Biochemist: A tyrosine sits on this target's strands, with arginines and lysines nearby. The target is a CheW-like domain-containing protein from Streptococcus: MALNIVVDIPATIGSIFKFKEFRNKKKFNSDEIVGTSIVVFDSLGNEHIVVIDKLAEKLSVLNTLKVFDDVEFQDLQGKVYGTSREDSTSVQLRLALTADNIRKVD

The starting design is a two-helix minibinder: SKELEEKLEKLKELYRTVFNIFVDILNAILEKIDEAEREGPGSVDKINQLFDMFDYVDEIAQKILRPIRKQIEEVEKQL

Computed backbone of the complex, before any changes:
């Protein structure tokens, strides 16, 4: 069945990222906006999506951010998504990132 | 007790079958996430929806499997 593992993301991919963009996050199977997805680059240039369960209007720093500004997340966490069959050793793993807030690092 | 042992084996087979059906569905969702991560702009919304879909399907699977597991445990107590 599904695995539910939480990862220490600062130890894994760092704690300071370069801002790319943000988008509204819709509730599952709905047009209702329930949060914000922040797209960032890590120090190796890889893209990550960080979901914050707050509307973009509640994240006032987003109005001041420009592409490649340094940003930091409050309580950045990762969940590993994967499954295991009882009769197989093959599994796919994907990482989902969440946070409570975002701020501009000066 | 032979009737109970036969019932137990059928319940375990049902559990295993349903479990593996849901694992296959969840793996298909993970494959779609992998594909979406390789797509260009606009994939963020799709990826968000796929992760939410994974969580939703997993919750349904647990709700279906839990009663079957409980029935297995009840039969095992009678043996």
């Amino acid at each position: 069945m599904a695995l539910n593992i939480v990862v220490d993301i600062p130890a894994t991919i760092g704690s300071i990222f370069k801002f790319k963009e943000f988008r509204n996050k819709k509730k599952f199977n709905s047009d209702e906006i329930v949060g914000t997805s922040i797209v960032v680059f890590d120090s190796l240039g890889n893209e990550h999506i960080v979901v914050i369960d707050k509307l973009a209007e509640k994240l006032s720093v987003l109005n001041t951010l420009k592409v490649f500004d340094d940003v930091e997340f409050q309580d950045l966490q990762g969940k590993v998504y994967g499954t295991s069959r009882e009769d197989s050793t093959s599994v796919q793993l994907r990482l989902a990132l969440t946070a409570d807030n975002i701020r501009k690092v000066d | 007790s032979k009737e109970l042992e036969e019932k137990l084996e059928k319940l375990k087979e049902l559990y295993r079958t349903v479990f593996n059906i849901f694992v296959d569905i969840l793996n298909a969702i993970l494959e779609k996430i992998d594909e979406a991560e390789r797509e260009g702009p606009g994939s963020v919304d799709k990826i968000n929806q796929l992760f939410d879909m994974f969580d939703y399907v997993d919750e349904i699977a647990q709700k279906i499997l839990r009663p079957i597991r409980k029935q297995i445990e009840e039969v095992e107590k009678q043996l």

Structural biologist: That tyrosine is the target's Y81. All structures and binding changes here are computed, not measured. Each variant is compared with the baseline, the best design so far.

Biochemist: Take L26V, N27R, E31Q and D45T in the binder. L26 and N27 contact the target's T83, while E31 and D45 graze its Q92 and R23/N24, respectively. How should this variant rank in predicted binding?

Structural biologist: Below the baseline, with no reliable pose. Arginine may be unwelcome near the target's R85, but no single substitution can be blamed.

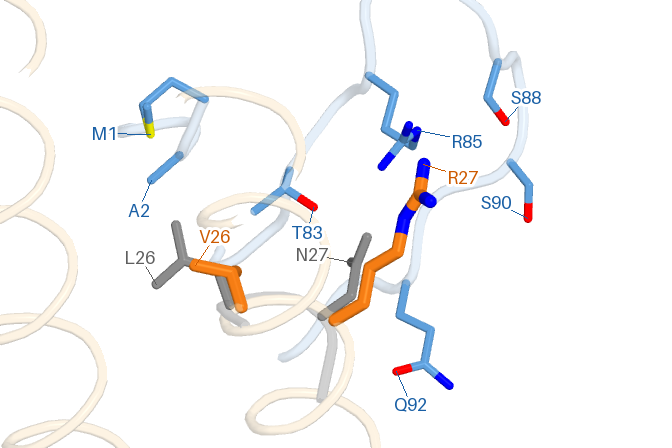
N27R and L26V overlaid on the baseline pose near target T83 and R85, with old side chains gray, new ones orange and target residues blue. Only one of the repeated predictions is pictured each time, with dashes for its possible hydrogen bonds; the discussion ignores those that don't recur across predictions.

Biochemist: Binder D34 and D52 form salt bridges with the target's R94 and K25. F54 lies against its A2, Y81 and T83, and D58 against A2. Is weaker binding expected after D34E, D52Y, F54L and D58W?

Structural biologist: Yes, weaker, and the placement becomes uncertain. Losing a charge pair and an aromatic contact could both matter.

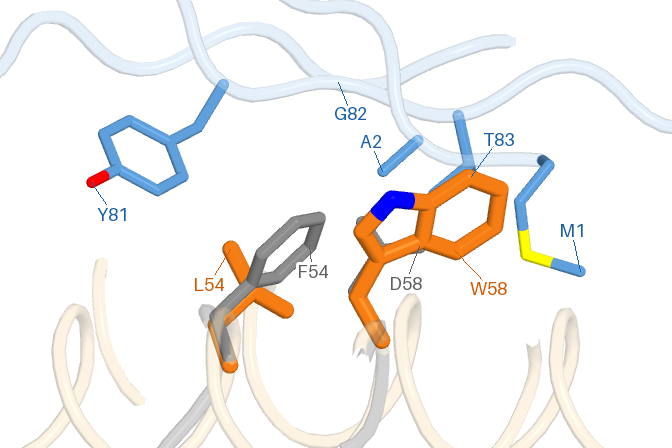
F54L and D58W overlaid on the baseline pose near target A2, Y81 and T83.

Biochemist: Binder G40 has no consistent target contact. Is G40V a predicted gain in affinity?

Structural biologist: Yes, and it becomes the baseline. The valine makes no consistent contact either, so contacts don't explain it. Replacing flexible glycine might steady the second helix.

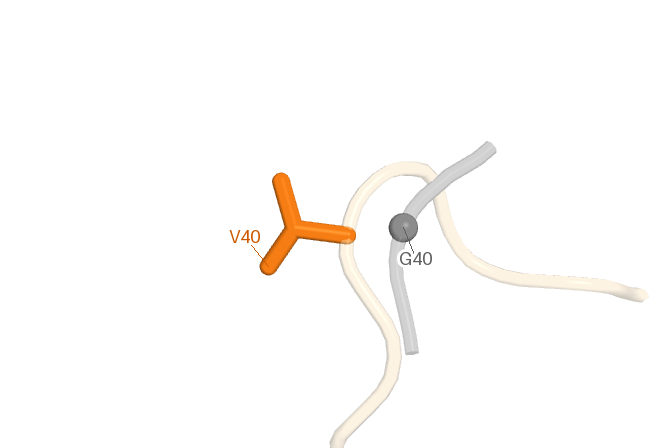
G40V, with no target residue close enough to draw.

Biochemist: Binder Q49 brushes the target's K27, F28 and N29, and F51 rests on its Y81, R94 and A96. True or false: Q49E with F51E would raise predicted affinity.

Structural biologist: False; it falls, and no dependable pose emerges. A carboxylate probably substitutes poorly for a ring on that largely nonpolar patch, though Q49E may contribute.

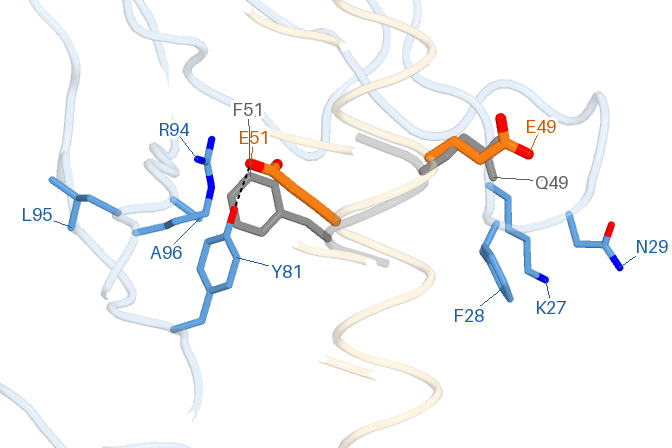
F51E and Q49E near target F28, Y81, R94 and A96.

Biochemist: Consider N27Y, I47M, Q49D and A61V. Binder N27 hydrogen-bonds to the target's T83, I47 touches its I49, Q49 grazes its F28 region, and A61 meets its M1. Where does the prediction place this variant?

Structural biologist: Far below the baseline, without a trustworthy pose. Tyrosine may be too bulky beside T83, but the causes can't be separated.

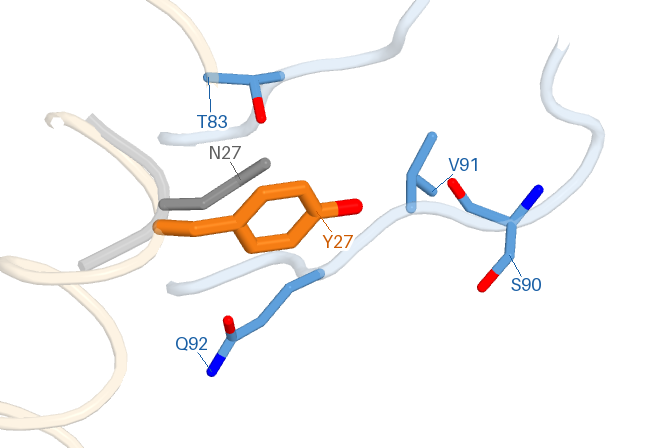
N27Y overlaid on the baseline pose near target T83 and Q92.

Biochemist: Binder N20, N27 and D34 engage the target's R85, T83 and R94, respectively, while P41 has no regular partner. Do N20Q, N27D, D34E and P41S loosen modelled binding?

Structural biologist: No, they tighten it, and all are kept. D27 retains the T83 hydrogen bond and adds a salt bridge to R85, which Q20 now scarcely reaches. E34 trades the R94 salt bridge for a hydrogen bond to the target's Q92, while S41 finds no partner. The new charge pair plausibly helps, though it isn't isolated.

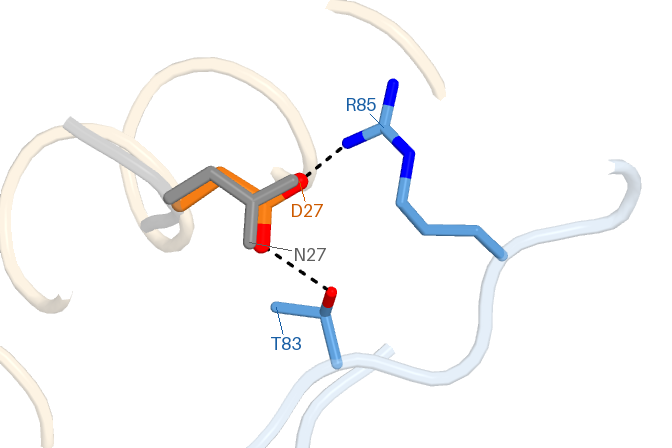
N27D beside target T83 and R85.

Biochemist: Binder D27 now holds T83 and R85, and A28 makes no lasting contact. Is D27H with A28P expected to gain affinity?

Structural biologist: Yes, giving a new baseline. H27 gives up the salt bridge but keeps the T83 hydrogen bond and lies across the target's R85, V91 and Q92. P28 just brushes R85. Binder E34 regains its R94 salt bridge and L30 reaches T83, while V23 and L26 lose contacts. A compact polar ring may fit well here, though proline could also reshape the helix.

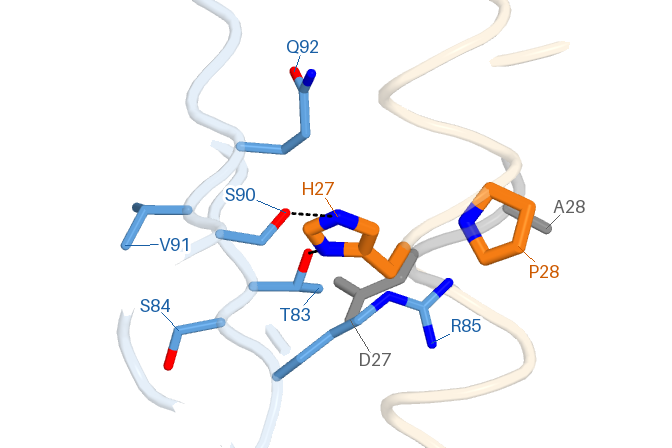
D27H and A28P near target T83, R85, V91 and Q92.

Biochemist: Binder D24 pairs with the target's R85, and L30 nestles among its Y81, G82, T83, Q92 and R94. V44 touches its R23 and I49, and N48 its K25 and S37. True or false: D24Y, L30M, V44M and N48F boost computed affinity.

Structural biologist: False; it drops sharply, leaving no credible pose. Removing a salt bridge and a hydrogen bond while adding bulk probably spoils the fit.

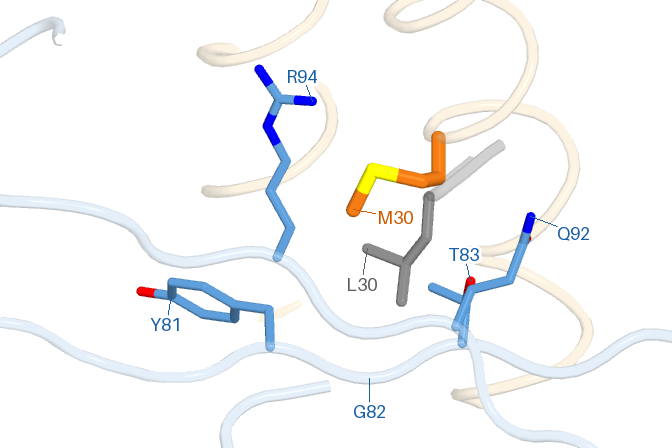
L30M among target Y81, G82, T83, Q92 and R94.

Biochemist: Binder M53 leans on the target's F28, and E73 has no stable contact. How does M53I with E73K rank in predicted binding?

Structural biologist: Far below the baseline, with the pose unresolved. Branched isoleucine may follow the ring less well than flexible methionine, but an indirect effect of E73K is possible.

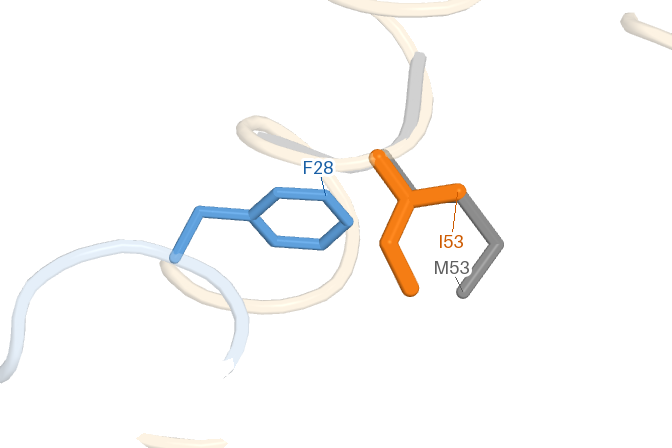
M53I overlaid on the baseline pose beside target F28.

Biochemist: Binder D45 forms a salt bridge with the target's R23. Should we expect looser binding after D45P?

Structural biologist: Yes, much looser, with no convincing placement. Proline removes both the charge and a backbone hydrogen-bond donor, so it may disturb the helix as well as the pairing.

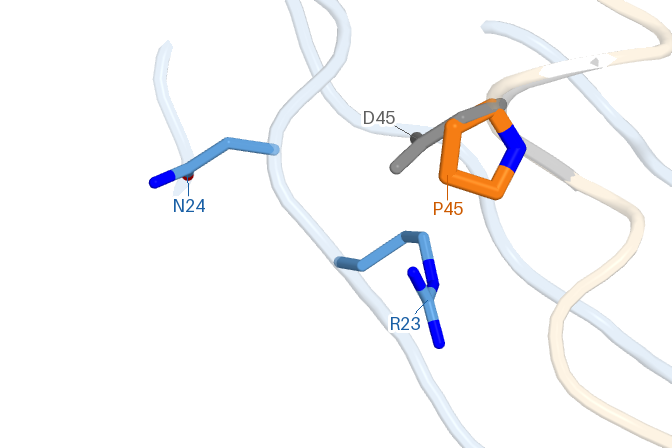
D45P overlaid on the baseline pose near target R23 and N24.

Biochemist: Binder I47 sits against the target's I49. Does I47W gain affinity in the prediction?

Structural biologist: No, it loses a great deal, and the pose is uncertain. Tryptophan is probably too large for this aliphatic contact.

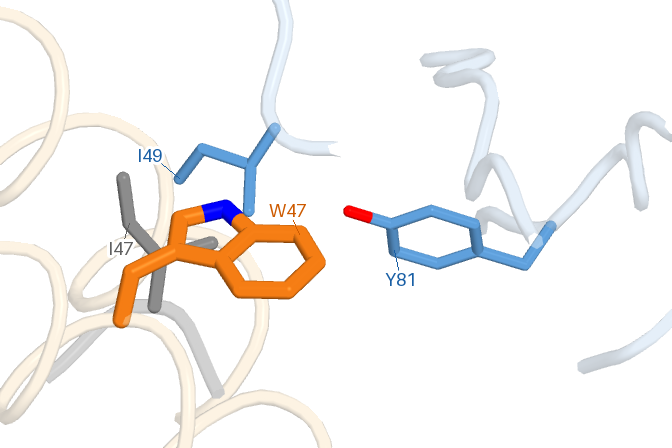
I47W near target I49 and Y81.

Biochemist: Binder E31 touches the target's Q92, F51 its Y81 patch, and D52 its F28. D55 pairs with its K79 and hydrogen-bonds to Y81. True or false: E31Q, F51T, D52Y and D55T raise modelled affinity.

Structural biologist: False; it falls steeply, and no firm pose remains. The threonines probably strip both packing and polar support from around Y81, although the other substitutions may contribute.

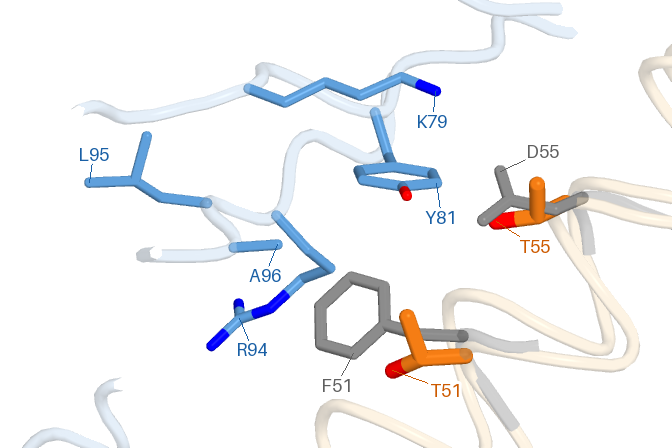
F51T and D55T overlaid on the baseline pose near target K79, Y81 and R94.

Biochemist: Binder F19 touches the target's M1 and E31 its Q92, while E6 and S43 lack steady partners. How do E6K, F19K, E31D and S43N compare in predicted binding?

Structural biologist: Above the baseline, so they carry forward. D31 hydrogen-bonds to Q92, and K6, K19 and N43 make no steady contact. Binder E34 loses its R94 salt bridge. The shorter acid may suit Q92, but the credit belongs to the set.

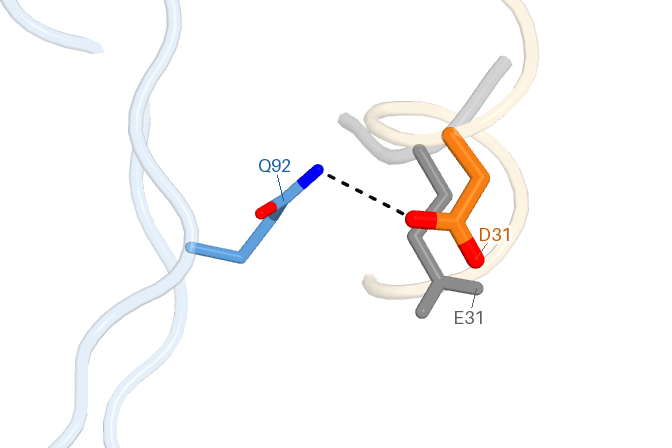
E31D beside target Q92.

Biochemist: Binder D24 still pairs with the target's R85, and L30 sits between its Y81 and Q92. Are D24R and L30F predicted to weaken binding?

Structural biologist: Yes, greatly, with no reliable pose. Arginine would face a like charge, and phenylalanine may crowd the leucine's site.

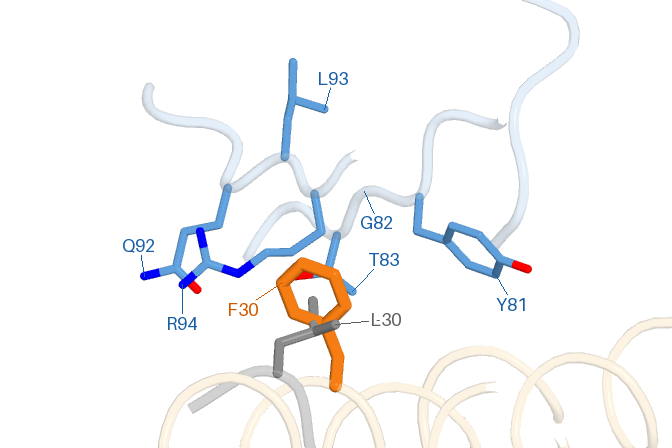
L30F near target Y81, T83, Q92 and R94.

Biochemist: Now pair L30F, at that same site, with E37D. Binder E37 forms a salt bridge with the target's R94. Is that a computed affinity gain?

Structural biologist: No, a large loss. D37 keeps the bridge, and F30 keeps the leucine's contacts while adding the target's L93. But binder H27 shifts its hydrogen bond from T83 to Q92, and I33 and E34 stop packing against R94. The ring may displace its neighbors, though neither L30F variant isolates it.

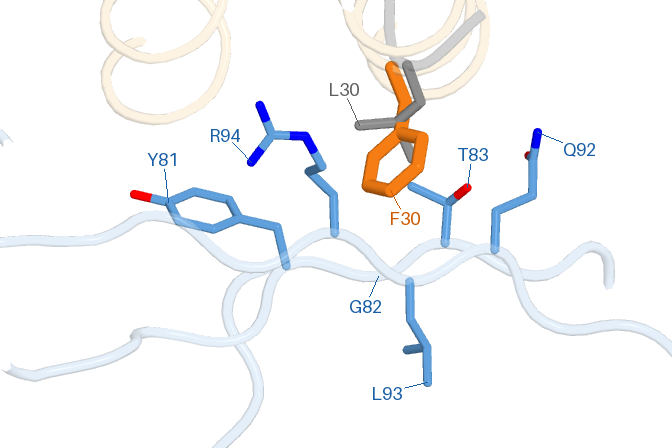
L30F among target Y81, G82, T83, Q92, L93 and R94.

Biochemist: Binder R16 pairs with the target's E86, E34 contacts its Q92 and R94, N48 its K25 and S37, and F51 its Y81, R94 and A96. True or false: R16S, E34D, N48D and F51E increase predicted affinity.

Structural biologist: False; it drops substantially. D34 gains an R94 salt bridge and D48 preserves its contacts, but S16 loses E86. E51 hydrogen-bonds to Y81 while leaving R94 and A96, and binder H27 and D31 lose their hydrogen bonds. The new polar contacts apparently cannot offset those losses.

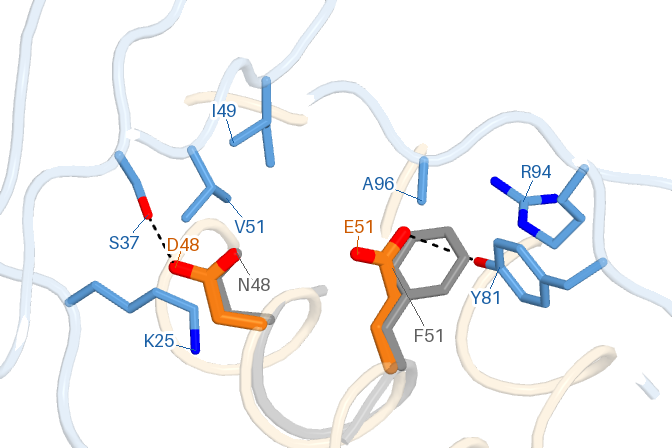
N48D and F51E near target K25, S37, Y81, R94 and A96.

Biochemist: Which design comes out best?

Structural biologist: The baseline reached with E6K, F19K, E31D and S43N. It is predicted to bind far better than the start, with a confidently modelled interface in which V40 now contacts the target's E47 and I49, and S41 hydrogen-bonds to its K20, E21 and E47. Its sequence is: SKELEKKLEKLKELYRTVKQIFVDILHPILDKIEEAEREVSGNVDKINQLFDMFDYVDEIAQKILRPIRKQIEEVEKQL

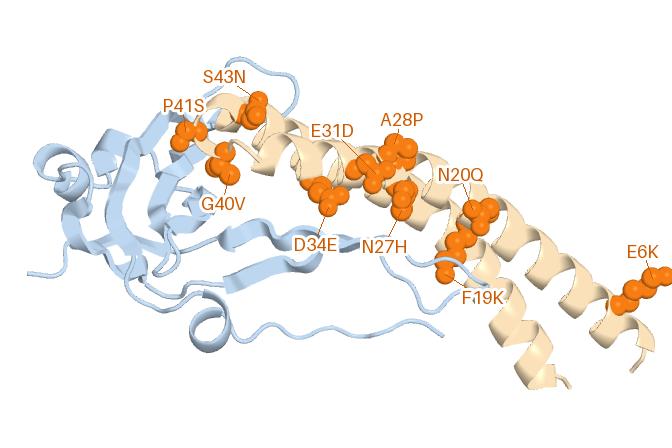
The final complex, with the target pale blue, the binder pale orange and side chains that differ from the start as orange spheres.

Biochemist: So what does this target want from a binder?

Structural biologist: The predictions favor a closely fitted nonpolar center: binder L30, F51 and F54 around the target's Y81, V44 and I47 against its I49, and M53 on its F28. Around that, they favor acids at binder positions 24, 37, 45 and 55, facing the target's R85, R94, R23 and K79, and R16 opposite its E86. Binder H27, D31, E34 and N48 supply hydrogen bonds to the target's T83, Q92 and S37.

The clearest things to avoid are proline at binder position 45 and tryptophan at 47, each tested alone. Grouped substitutions also argue against a larger residue at 30, a polar one at 51, and removing the acid at 24.